An arginine on a helix of the target, a MoaD/ThiS family protein from Thermoprotei, is the landmark of this site. The binder, a nanobody (VHH) of 118 residues, meets it largely through framework, outside the usual binding loops.

Target sequence: MKVKIRLYALLKDLYGLSEEVLEFNEDRVSVEKILQKISEKNDKIRDFMRSRGESIIILLNGVYAPPDTLVRDGDTLDLLPPASGGS

Starting nanobody: QVQLQESGGGLVQAGGSLRLSCAASGTIDNIKTMGWYRQAPGKERELVAGITFLGRTNYADSVKSRFTISRDNAKNTVYLQMNSLKPEDTAVYYCAARYFDDPDTLYWGQGTQVTVSS

Numbering runs sequentially along each chain, with no antibody scheme. The arginine is target R50, and it is hydrogen-bonded by the backbone of binder D72, N73 and K75, while binder R71 bonds to its main chain. The nanobody's loops, CDR1, CDR2 and CDR3, cover the mostly helical surface nearby.

Every structure and outcome here is computed, and none comes from an assay. Each variant makes one change to the incumbent, the best design so far, and is compared with it.

## A hydroxyl at position 53

F53->Y alters a CDR2 ring that rests against target E32, L35 and Q36. The change is predicted to destabilize the complex. No reliable pose emerges, so the cause is uncertain, but the added hydroxyl may lack room or a partner.

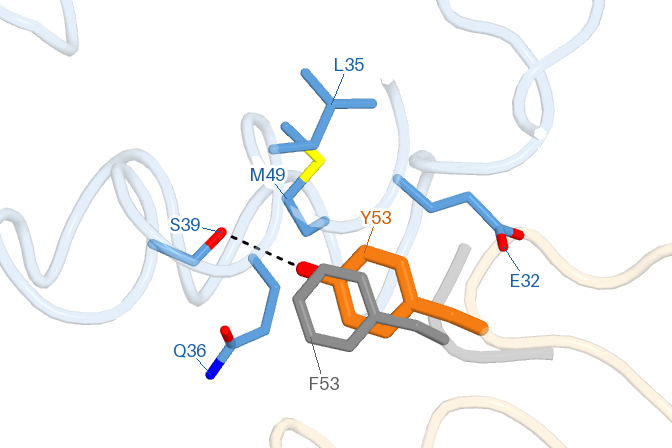
F53->Y beside target E32, L35 and Q36, with the old side chain gray, the new one orange and target residues blue. Here and below, any dashes link polar atoms that lie close in one sampled model; some don't hold up in repeat predictions, and the text doesn't count them.

## An amide at position 29

D29->Q replaces a CDR1 aspartate that touches target E40 and R46 and bonds to target Q36 through its backbone. Predicted binding comes out about equal to the incumbent's, and D29 stays. Glutamine keeps the backbone bond but loses the other contacts. Dropping the charge may remove an attraction to R46 and a repulsion from E40 together.

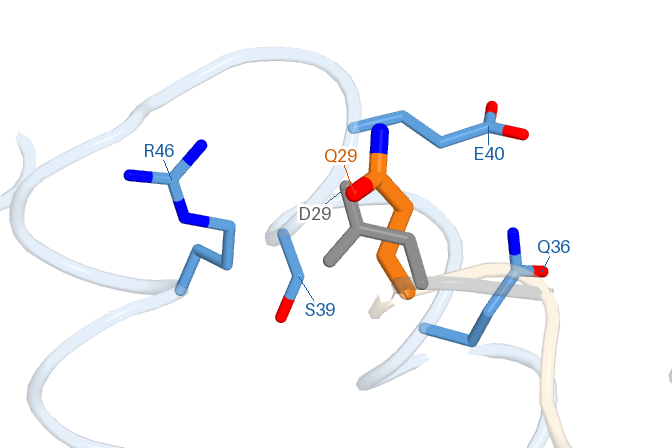
D29->Q with target Q36, E40 and R46.

## Valine at position 100

F100->V shrinks the CDR3 residue that lies across target E32, K33 and Q36. Modelled recognition of the target is far poorer than the incumbent's, and the binder cannot be placed with confidence. Polar residues like these have carbon stems that a flat ring can cover, and valine is probably too short to do so.

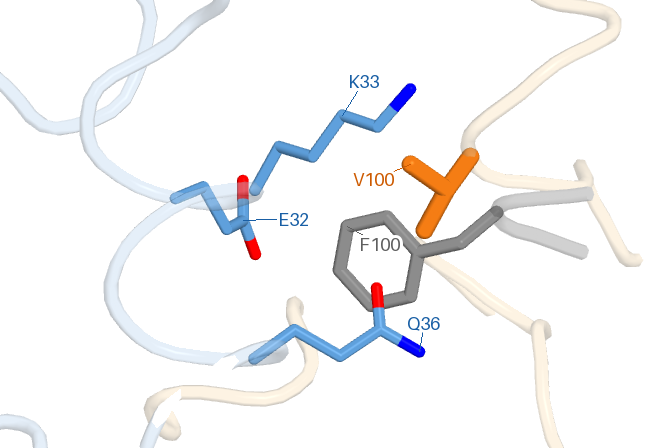
F100->V with target E32, K33 and Q36.

## A side chain at position 55

G55->N adds an amide to CDR2 where glycine only grazes target E54. The change is predicted to stabilize the complex, and this variant becomes the incumbent.

Asparagine contacts target R50, S51 and E54, hydrogen-bonding to E54 and to the backbone of S51. Binder R56 now reaches target E54 and P67, while binder F53 leaves target L35. The gain probably comes from a compact polar group finding partners that glycine cannot reach.

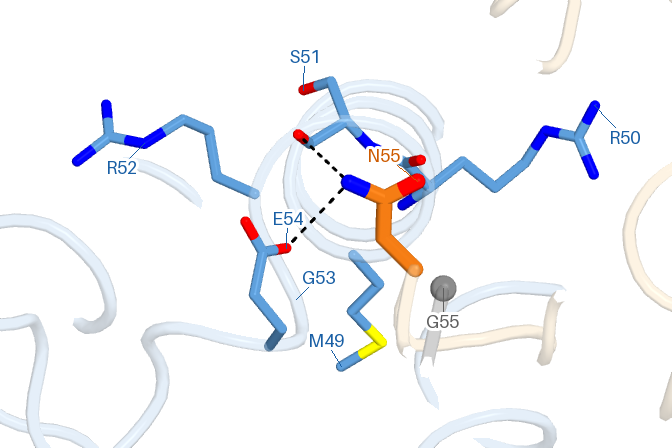
G55->N with target R50, S51 and E54.

## A ring at position 55

N55->Y exchanges that amide, which touches target R50 and bonds to S51 and E54, for a large aromatic group. Computed binding comes out far weaker than the incumbent's. With no dependable structure, the reason is a guess: tyrosine likely crowds the spot and cannot reproduce asparagine's short-range bonds.

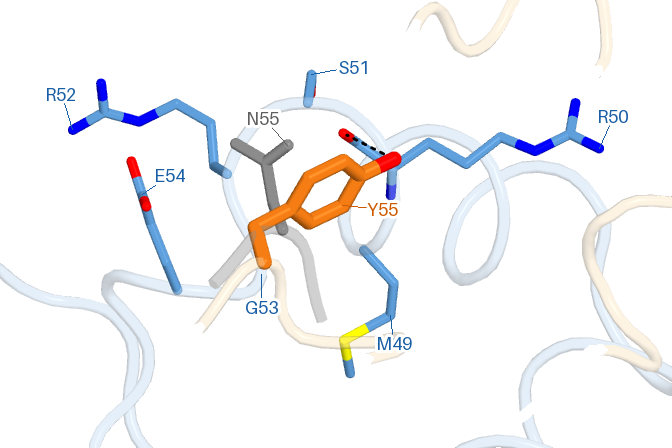
N55->Y with target R50, S51 and E54.

## Reversing the charge at position 29

D29->K replaces the aspartate between target E40 and R46, which in the incumbent sits close to E40's like charge. Predicted recognition is poorer than the incumbent's.

Lysine ends up against the positive R46, losing the E40 contact and the backbone bond to target Q36. Binder I28 also leaves target R46 and R50, and binder N55 leaves R50, though binder F53 and N73 gain contacts. Repulsion from R46 plausibly displaces CDR1.

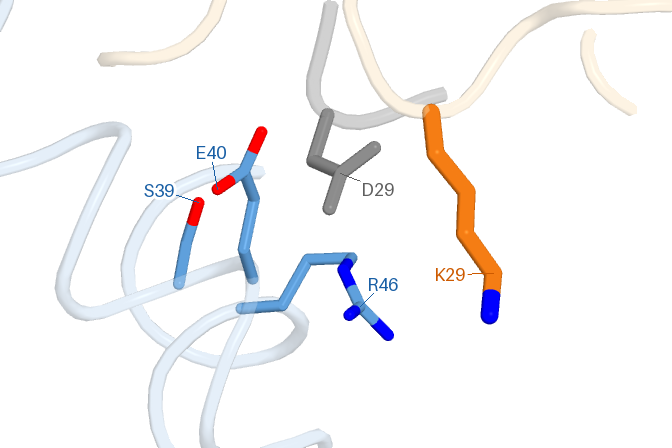
D29->K with target S39, E40 and R46.

## An acid at position 54

L54->E changes a CDR2 leucine nestled among target E32, L35, M49, G53 and P67, its backbone bonded to that of target E54. The prediction is a strongly destabilized complex, without a trustworthy pose. Burying a carboxylate in a largely nonpolar hollow, next to the acidic target E32, is probably costly.

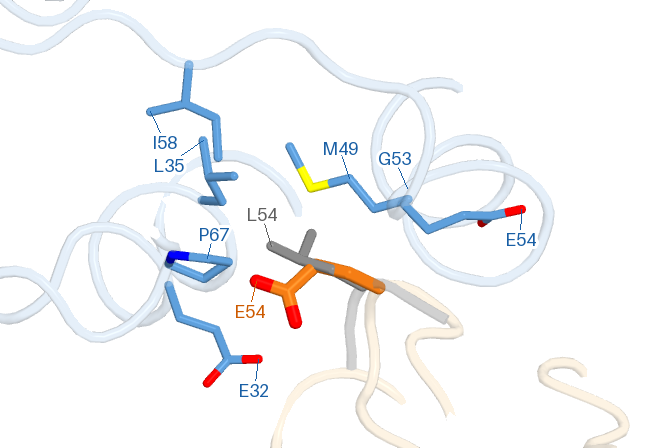
L54->E laid onto the earlier design's pose, with target E32, L35, M49 and P67.

## An amide at position 100

F100->N offers a small polar side chain to target E32, K33 and Q36 in place of the ring covering them. Binding is expected to be far weaker than the incumbent's, and the model settles on no clear arrangement. Any hydrogen bonds asparagine might make apparently cannot replace the ring's broad surface.

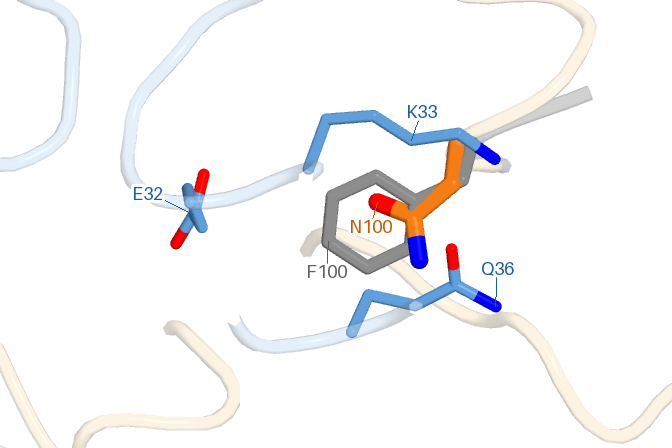
N100 from the F100->N variant, laid onto the earlier design's pose beside target E32, K33 and Q36.

## Leucine at position 32

K32->L replaces the binder's CDR1 lysine, which forms a salt bridge with target E32. Computed recognition is far poorer than the incumbent's, and the pose becomes uncertain. Leucine cannot pair with a carboxylate, so target E32 is presumably left without a countercharge among the binder's nonpolar side chains.

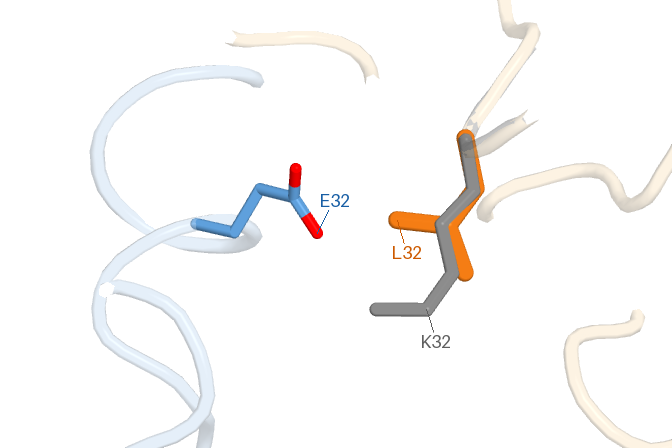
K32->L laid onto the earlier design's pose, with target E32.

## An acid at position 100

F100->D puts a negative charge where the ring meets target E32, K33 and Q36. The change is predicted to destabilize the complex greatly, leaving no credible pose. Aspartate could in principle pair with K33, but it likely gives up too much contact area and may also repel target E32.

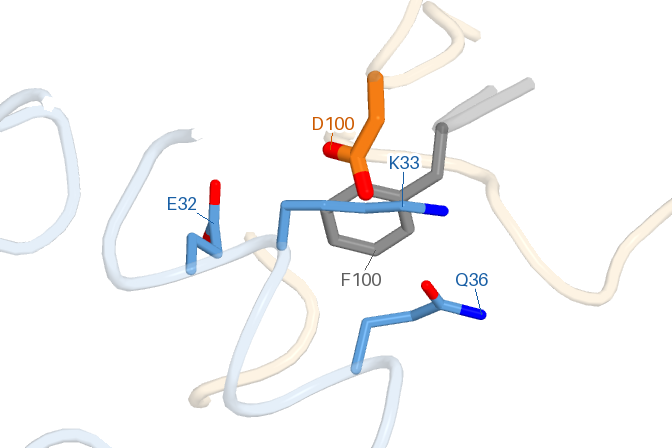
F100->D laid onto the earlier design's pose, with target E32, K33 and Q36.

## A ring at position 54

L54->F enlarges the binder residue seated among target E32, L35, M49, G53 and P67 while keeping it nonpolar. Modelled binding comes out weaker than the incumbent's.

The ring keeps most of leucine's neighbours and the backbone bond to target E54, but loses P67. Binder R56 also loses P67, and binder F53 loses target Q36. The hollow seems to select for shape as well as hydrophobicity, with the bulkier ring nudging CDR2 out of place.

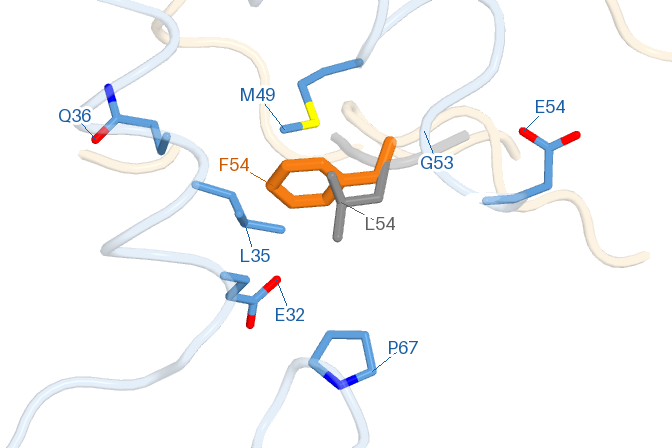
L54->F with target L35, M49, G53 and P67.

## A longer acid at position 29

D29->E adds one methylene to the CDR1 acid that touches target E40 and R46 and bonds to target Q36 by its backbone. Predicted recognition improves over the incumbent, so E29 is carried forward alongside N55.

Glutamate keeps these contacts, but its charge no longer sits close to that of E40. The extra length may ease that repulsion while preserving an attraction to R46. This would also explain why glutamine, just as long but neutral, brings no gain, and why lysine does worse.

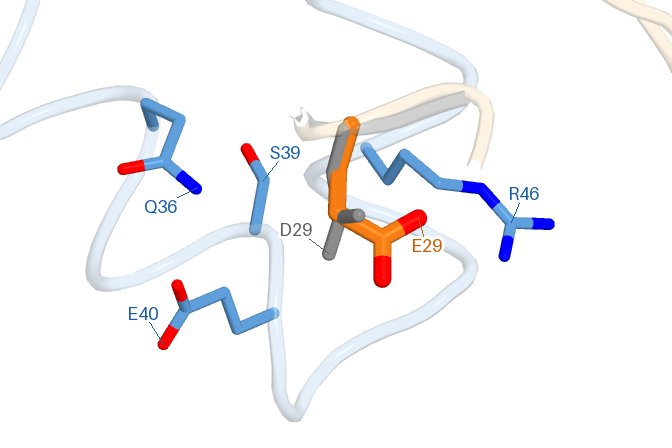
D29->E with target Q36, E40 and R46.

## Valine at position 55

N55->V puts a similarly sized nonpolar residue in place of the amide that contacts target R50, S51 and E54. The computed complex is greatly destabilized. Valine touches only R50, and the hydrogen bonds to S51 and E54 are gone. Small size is evidently not enough, and valine's branching may also strain a loop position that began as glycine.

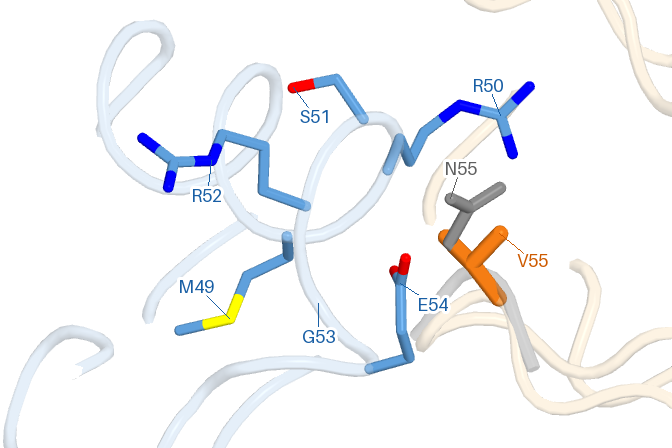
N55->V with target R50, S51 and E54.

## Leucine at position 53

F53->L removes a ring that, in the current incumbent, lies against target Q36, M49 and R50. Predicted binding comes out far weaker, and no placement of the binder is convincing. Leucine probably cannot fill the same flat space. Since tyrosine also fares worse, the fit appears specific to phenylalanine.

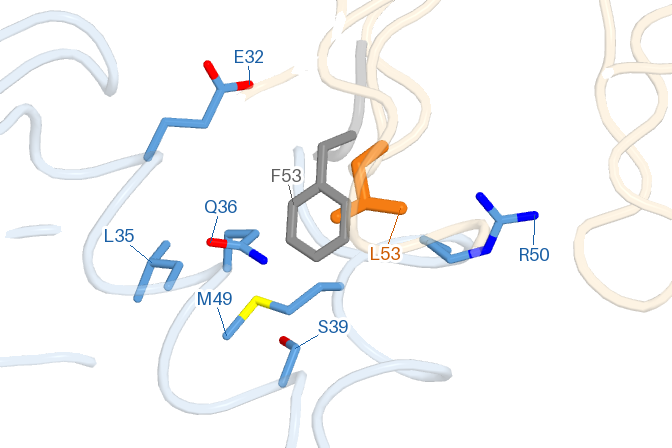
F53->L laid onto the earlier design's pose, with target Q36, M49 and R50.

## A hydroxyl at position 100

F100->Y keeps the ring that covers target E32, K33 and Q36 and adds a hydroxyl at its tip. Modelled recognition is far poorer than the incumbent's, with no well-defined pose. The known contacts do not explain so large a drop. Lost surface cannot be the whole story at this position, and perhaps the ring's tip has no room for a polar group.

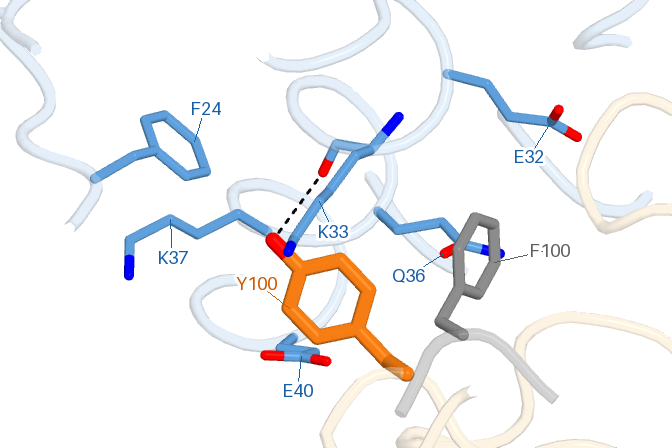
F100->Y with target E32, K33, Q36 and K37.

## An acid at position 55

N55->E lengthens and charges the residue that touches target R50 and bonds to target S51 and E54. The change is predicted to destabilize the complex severely, and the pose is unresolved. Glutamate lacks asparagine's side-chain hydrogen-bond donor and would probably bring a like charge up against target E54.

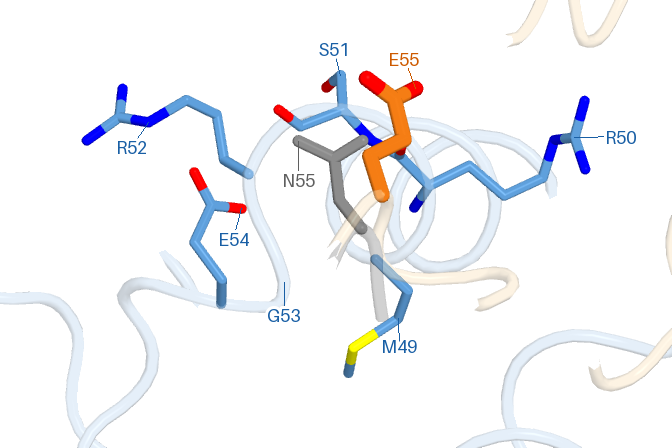
N55->E laid onto the earlier design's pose, with target R50, S51 and E54.

## What the target asks of a binder

The best design carries D29->E/G55->N. It is predicted to bind far better than the starting nanobody, with a confidently modelled interface.

Final nanobody: QVQLQESGGGLVQAGGSLRLSCAASGTIENIKTMGWYRQAPGKERELVAGITFLNRTNYADSVKSRFTISRDNAKNTVYLQMNSLKPEDTAVYYCAARYFDDPDTLYWGQGTQVTVSS

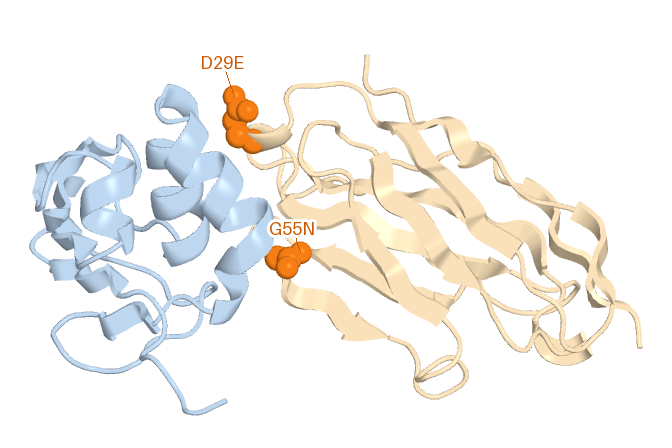
The whole final complex, with the target pale blue, the binder pale orange and the side chains that differ from the start as orange spheres.

The predictions favor closely fitted nonpolar residues at three binder positions: F53 against target Q36, M49 and R50; L54 in the hollow lined by target L35, M49 and P67; and F100 across target E32, K33 and Q36. Even a modest departure, such as tyrosine for either phenylalanine or a ring for the leucine, is disfavored.

Around them, the predictions favor matched polar groups. Binder K32 supplies a countercharge to target E32, binder E29 offers a long acid near target R46, and binder N55 gives a short, neutral amide to target S51 and E54. The framework's hold on target R50, through binder R71, D72, N73 and K75, persists in the final model, although no variant tests those positions.

The computed outcomes argue against a positive charge at binder position 29, a nonpolar replacement for the lysine at 32, an acid at 54 or 55, a bulky or nonpolar side chain at 55, and smaller residues in place of the rings at 53 and 100.